The target is a barstar (barnase inhibitor) domain-containing protein from Pontibacter.

Target sequence: MPVFQNTPEEWQRLDWSILQNGYTCLYSRPEFLIIDISWFRKERYRVMEFDCSRWAEEQKMHDELKQKLRFPDTYASNFGALKESLKEITVTGKGMVLVLHHFDTVEKETAQILLDILSKASQWHLLLGERLLTLLQVDDPQITYEPVGARPIAWNPHEWLDIP

Starting nanobody, numbered sequentially rather than by an antibody scheme: QVQLQESGGGLVQPGGSLRLSCAASGFTFIKAYMYWVRQAPEKGLEWVSVIEPDSDTAYYADSVKGRFTVSRDNAKNTLYLQMNSLKPEDAAQYYCAKAGPYYYPGSRNVRGQGTQVTVSS

Here is the predicted structure of the unmutated complex.
């Protein structure tokens, strides 16, 4: 069975928009993030929230990810292990949404590695019919990130259209 | 064409109350997420509140929680903002707004002309 049906009703869905546009979505305005989180919960997604401002040291990032995503005790706390462990998470129900608060506090090179790993994990799960998406909250509406593969890191469309 | 028209602004003393209204037309109001935003002179737009289509679920900026209440009357296509315990920092032009659809790139958020709230110190 396909993950979505090719119908106008499916095309206008928030999850369709994010999954077709690189699996991640940037937010700077809280009103849009709050509403989209509510939508995912009502659609029976499991929503997992992380506070990136607490990731001053890379090990703290690994600790929070391991704890909340229940990586095995053998998790080696490196990016290679993270990449493999994200493929192994259990995605049930409609899907899973990761919400990374204060993502612009993550050092830029580390942020680029995370974006690549998260996008590849989402692509892996989509091959299995599993929806894994990431919402990236940033405090700086002018923040920029380099593309992952051939895809720019997309903003929530309301952010782009409403920025003065 | 989408139209939003705010009313109910005015001059009030600190601690006073005002009720803003927003008459909406040109779209299916009962299906829309409706927003209040405000702008003080030489400042950017500040989000105030959002109410979901079901009219029971609303969210507020921290600066207004407990003092402001958003509501909607879907039969009248009208959005309301009850503002209590007004402070000088609440003085701004208040706009009601509707977000554009996700699917169609180039769509715009729409807001009305605004209504002025002035709080004398």

Every structure and every effect on binding described here comes from a prediction model, not from measurement.

## Variant 1: Ala99

Changing alanine 99 to aspartate in CDR3 lowers predicted affinity. Ala99 rests against the target's His158, and with aspartate there the model cannot place the binder reliably. A carboxylate is probably costly to bury where a methyl group sat.

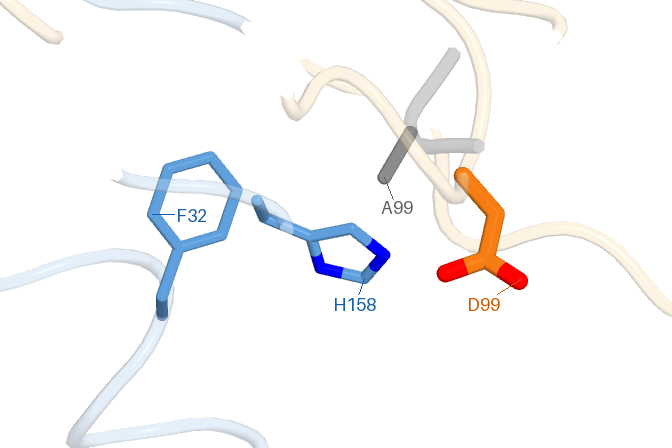
Alanine 99 to aspartate, overlaid on the earlier pose, with the old side chain gray, the new one orange, and target Phe32 and His158 blue. Throughout, dashed lines are the polar contacts of just the one model drawn; some don't hold up in repeat predictions, and the text doesn't count them.

## Variant 2: Ser107

Serine 107 to arginine, also in CDR3, leaves predicted affinity about the same. Neither side chain makes a lasting contact with the target, so the added charge seems to find no partner. Serine stays.

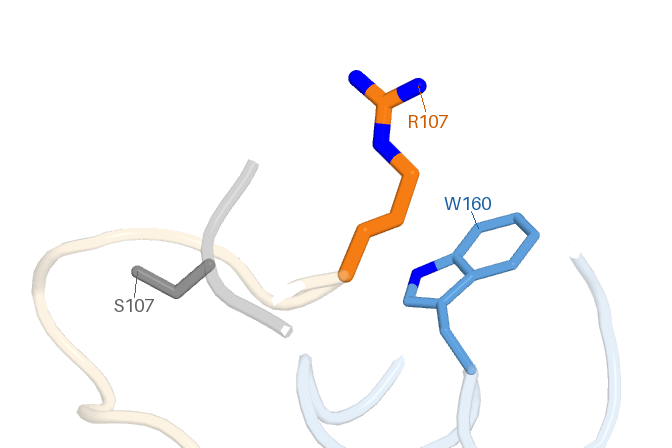
Serine 107 to arginine near target Trp160, with the old binder overlaid on the new pose.

## Variant 3: Ser107 again

With serine 107 to histidine, the nanobody is about as likely to bind, by the model. The imidazole likewise has no steady hold on the target, suggesting that this position contributes little. The edit is not kept.

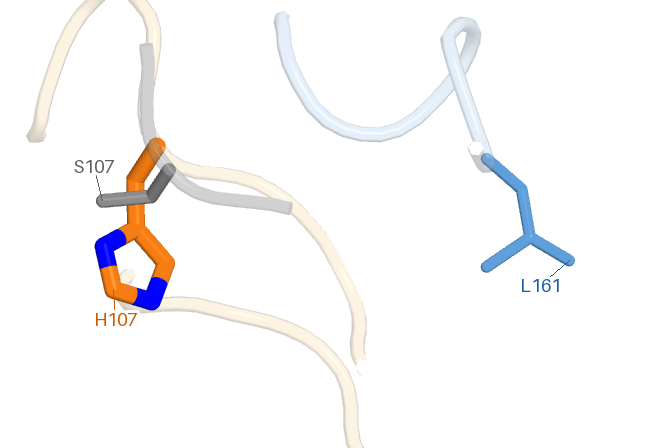
Serine 107 to histidine, shown with target Leu161.

## Variant 4: Tyr33

Tyrosine 33 to glutamate in CDR1 gives lower predicted affinity. The tyrosine lies against Ile35 on a target helix, while the variant has no dependable pose. A flexible, charged side chain is presumably a poor cover for that hydrophobic residue.

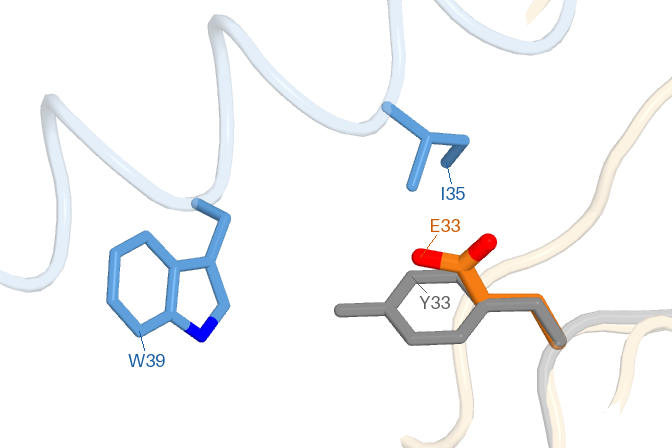
Tyrosine 33 to glutamate, overlaid on the earlier pose, with target Ile35 and Trp39.

## Variant 5: Tyr35

Editing the binder's tyrosine 35 to histidine makes it less likely to bind, by the model. This CDR1 tyrosine sits against the target's Glu31 and Phe32, and without it the placement becomes uncertain. The shorter, more polar imidazole may not fill the same space.

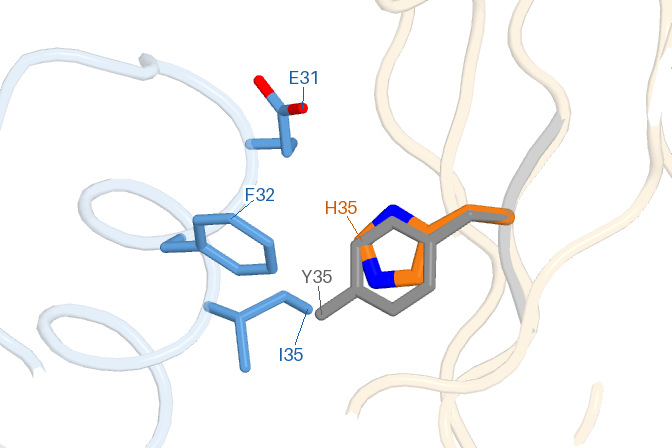
Tyrosine 35 to histidine, overlaid on the earlier pose, with target Glu31, Phe32 and Ile35.

## Variant 6: Glu52

Shortening glutamate 52 to aspartate in CDR2 lowers predicted affinity. On the target, Glu52 touches Ile35, hydrogen bonds to Ser38 and forms a salt bridge with Lys42. Aspartate keeps the charge yet yields no trustworthy pose, so reach probably matters here.

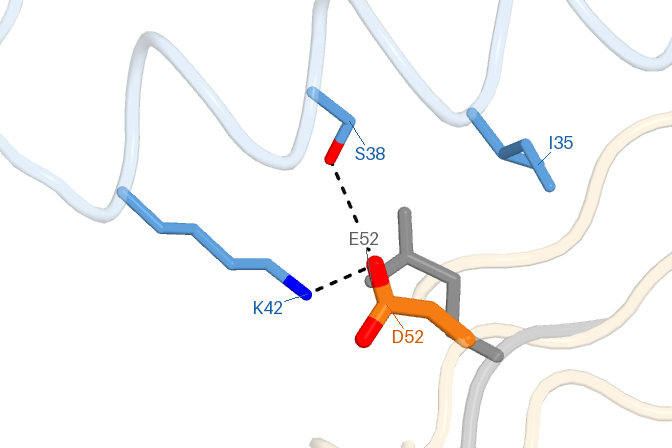
Glutamate 52 to aspartate, with target Ile35, Ser38 and Lys42.

## Variant 7: Tyr33 and Gly106

Tyrosine 33 to valine comes with glycine 106 to tryptophan in CDR3, and predicted affinity is lower. Valine removes the ring that meets target Ile35, while tryptophan adds bulk where glycine has no consistent contact. The model cannot settle on a complex, and either edit could be responsible.

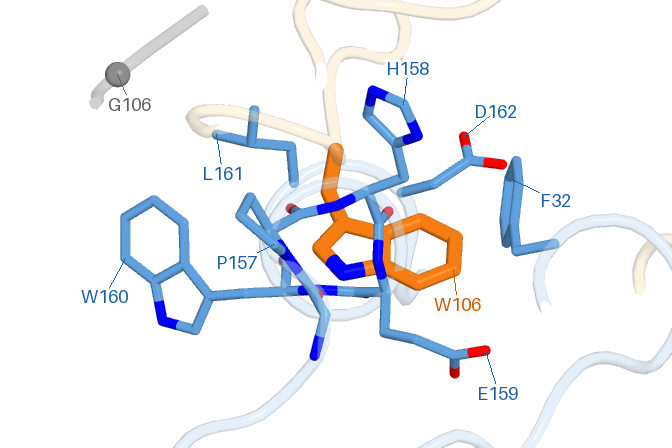
Glycine 106 to tryptophan, overlaid on the earlier pose, with target Phe32 and Asn156 through Asp162.

## Variant 8: Tyr35 and Tyr102

Combining tyrosine 35 to histidine with tyrosine 102 to serine makes binding less likely, by the model. Tyr102 in CDR3 nestles among the target's Leu14, Pro157 and His158 and hydrogen bonds to its Asp36. Serine is probably too short to do this, but the new pose is unreliable, and the histidine edit is already unfavorable alone.

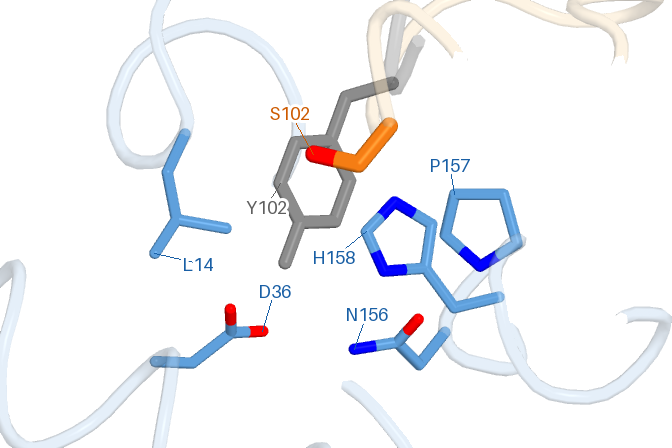
Tyrosine 102 to serine, with target Leu14, Asp36, Asn156, Pro157 and His158.

## Variant 9: Asp54 and Pro101

Aspartate 54 to valine in CDR2, together with proline 101 to threonine in CDR3, lowers predicted affinity. Valine cannot keep Asp54's salt bridge to target Lys42, and Pro101 only grazes target His158. With no credible pose for the variant, lost charge and altered loop shape both remain possible causes.

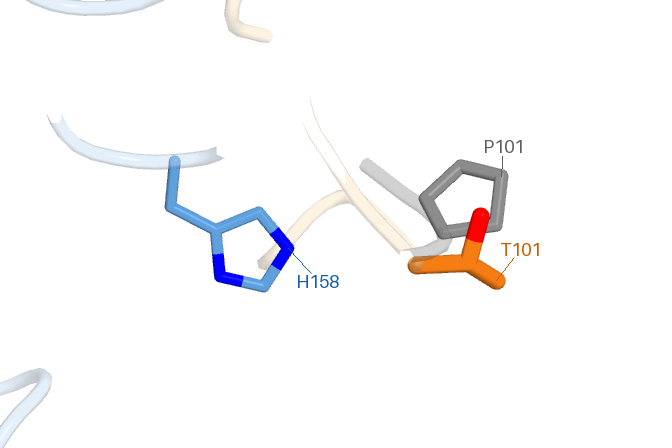
Proline 101 to threonine, overlaid on the earlier pose, with target His158.

## Variant 10: Gly100

After the edit of glycine 100 to histidine, the model finds binding less likely. This CDR3 glycine hydrogen bonds through its backbone to target His158, whereas the variant cannot be positioned with confidence. A large side chain may obstruct that close approach or disfavor the backbone shape it needs.

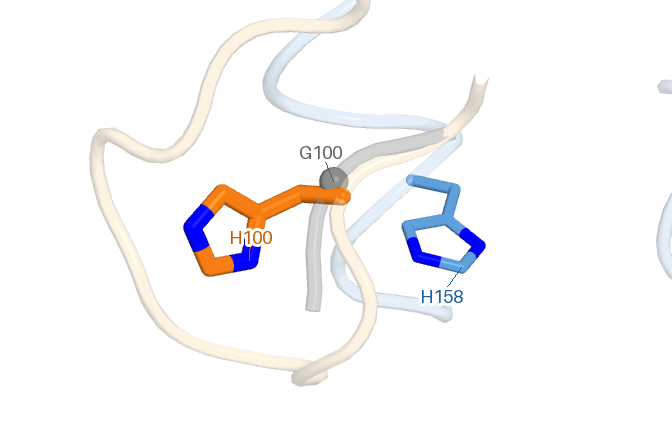
Glycine 100 to histidine, overlaid on the earlier pose, with target His158.

## Variant 11: Val50 and Tyr59

Two CDR2 edits, valine 50 to isoleucine and tyrosine 59 to leucine, together give lower predicted affinity. Both original residues contact target Ile35, and Tyr59 also covers the target's Ile34 and hydrogen bonds to its Ser38. The variant's placement is doubtful. Isoleucine might crowd the helix, or leucine might be a poor substitute for the ring and hydroxyl.

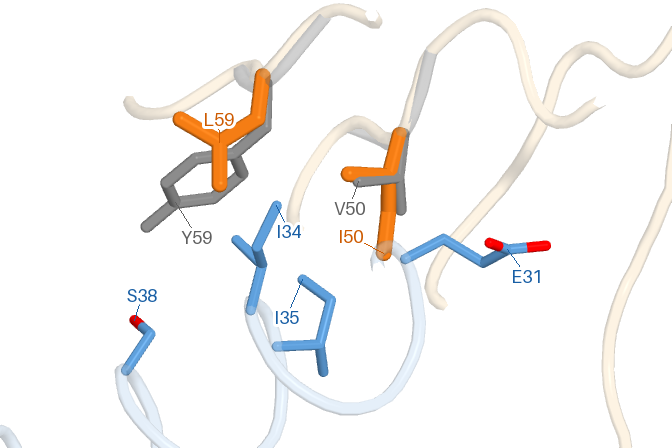
Tyrosine 59 to leucine and valine 50 to isoleucine, overlaid on the earlier pose, with target Glu31, Ile34, Ile35 and Ser38.

## Variant 12: Tyr33 again

With tyrosine 33 to leucine, predicted affinity falls. Leucine looks a reasonable partner for target Ile35, yet no convincing complex emerges. Hydrophobicity alone seems insufficient, which points to the broad, flat ring as the useful feature.

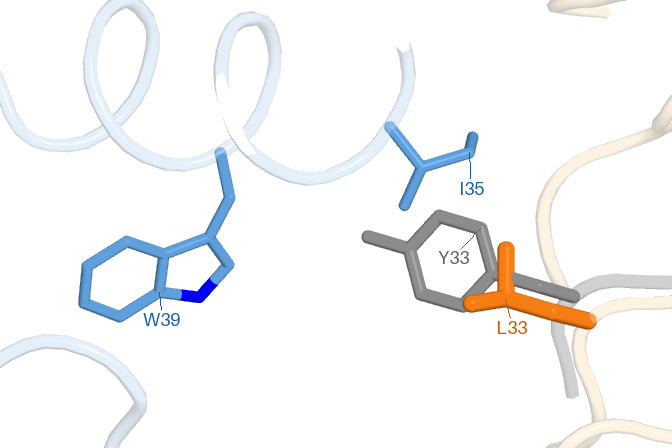
Tyrosine 33 to leucine, with target Ile35 and Trp39.

## Variant 13: Tyr33 and Asn109

Tyrosine 33 to tryptophan, with asparagine 109 to glutamine in CDR3, leaves predicted affinity essentially unchanged. The binder shifts, and residue 33 leaves target Ile35 for Trp39 and His158. Residue 109 trades glancing contacts with target Phe32, His158 and Asp162 for equally faint ones with Trp160 and Leu161.

Elsewhere, the binder's Lys31 gains the target's Glu9 and Gln12. Binder Tyr35 gives up target Glu31 and Phe32 for a hydrogen bond to His158, and binder Trp47 loses target Ile34. Gains and losses appear to cancel, and the starting nanobody remains the best design so far.

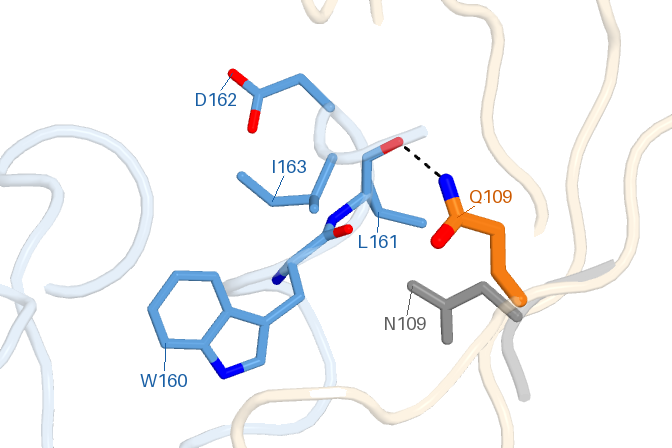
Asparagine 109 to glutamine beside target Trp160 through Ile163, with the old binder overlaid on the new pose.

## Variant 14: Pro101

Proline 101 to aspartate raises predicted affinity, and this variant becomes the best design so far. The contacts do not explain why: both residues merely brush target His158, and the binder's Asp54 loses its salt bridge to target Lys42. That bridge therefore looks dispensable.

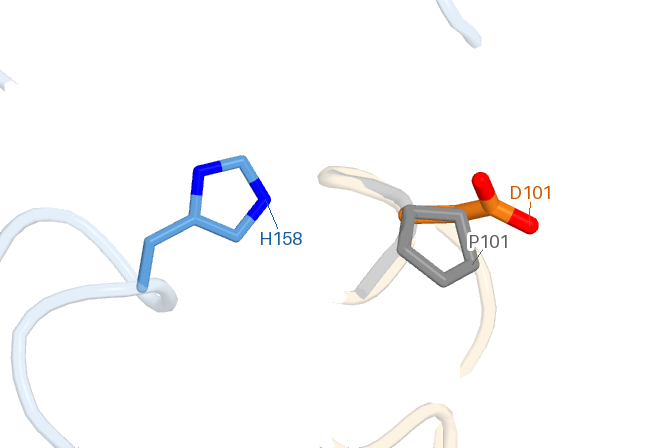
Proline 101 to aspartate, with target His158.

## Variant 15: Tyr33 and Arg108

Added to Asp101, tyrosine 33 to phenylalanine and arginine 108 to glutamate make the nanobody more likely to bind, by the model. Phe33 keeps target Ile35 and adds Ser38, consistent with a preference for a ring here. Position 108, in CDR3, has no persistent contact before or after.

The pose moves, bringing binder Tyr102, Tyr103 and Asn109 against target Asp36, Leu14 and Phe32, respectively. Binder Tyr59 loses its contact with target Ile35 and its hydrogen bond to Ser38, and binder Leu45 loses a backbone hydrogen bond to target Arg29. Neither edit can be credited alone, and both are carried forward.

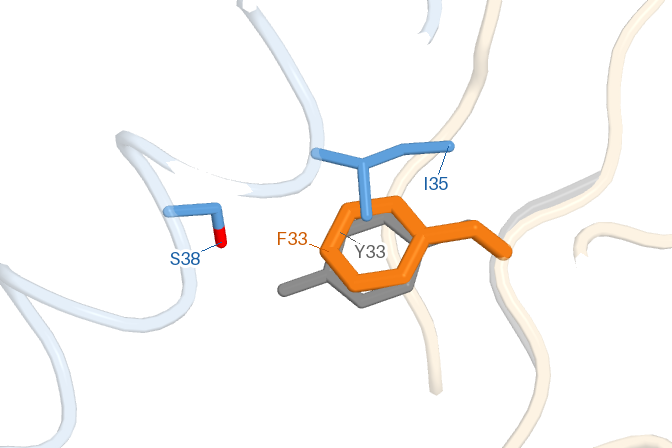
Tyrosine 33 to phenylalanine beside target Ile35 and Ser38, with the old binder overlaid on the new pose.

## Variant 16: Ala99 again

Alanine 99 to proline, made on the best design so far, gives much higher predicted affinity. In this background Ala99 only skims target Ile35, whereas proline sits against both Phe32 and Ile35. Its nonpolar ring suits that patch, as aspartate apparently does not, and may also steady CDR3.

The binder's Gly100 recovers the backbone hydrogen bond to target His158 seen at the start, and Asn109 gains hydrogen bonds to the target's Asp162 and His158 backbone. Binder Tyr103 and Arg111 lose contact with target Leu14 and Pro164, respectively. The edit is kept.

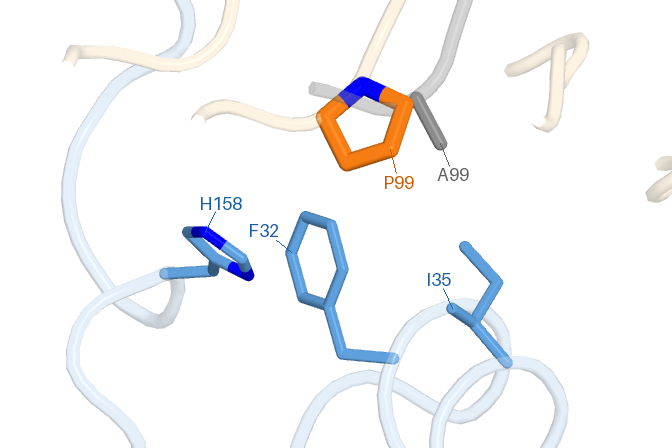
Alanine 99 to proline, with target Phe32, Ile35 and His158.

## What this target wants

The best design overall carries Phe33, Pro99, Asp101 and Glu108. Its predicted affinity is far higher than the starting nanobody's, and its interface is modelled with confidence.

Final sequence: QVQLQESGGGLVQPGGSLRLSCAASGFTFIKAFMYWVRQAPEKGLEWVSVIEPDSDTAYYADSVKGRFTVSRDNAKNTLYLQMNSLKPEDAAQYYCAKPGDYYYPGSENVRGQGTQVTVSS

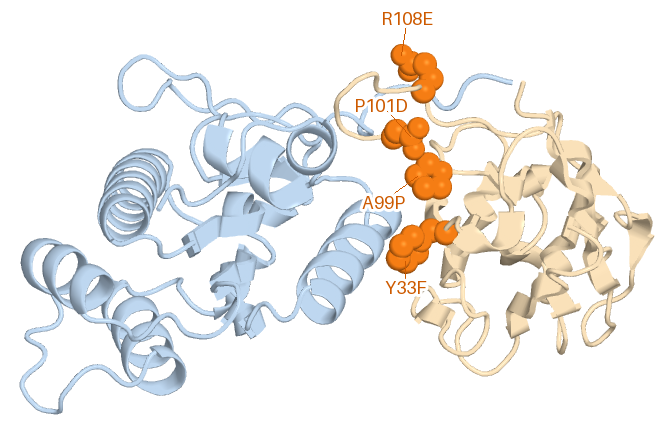
The final complex, with the target pale blue, the binder pale orange and the side chains that differ from the start as orange spheres.

The predictions favor aromatic and nonpolar cover for the target's helical face from Pro30 to Ile35, supplied by the binder's Phe33, Tyr35, Trp47, Val50, Tyr59 and Pro99. Position 33 appears to need an aromatic ring, position 35 prefers tyrosine to histidine, and proline at 99 brings the largest gain. At the polar end of that face, the binder's Glu52 has the length to reach target Ser38 and Lys42.

The target's C-terminal loop is held largely by hydrogen bonds. The binder's Gly100 and Tyr102 engage its His158, with Tyr102 also bridging to target Leu14 and Asp36. Binder Tyr35, Asn109 and Arg111 bond to target Asp162. The last two also pair backbone to backbone with target Ile163, against which binder Glu108 now rests.

The predictions argue against acidic side chains at binder positions 33 and 99, an aliphatic replacement at 33, a shorter acid at 52 and bulk at 100, and the edits tried at 107 offer nothing. They favor keeping rings against the target helix and a CDR3 that lies close along the target loop.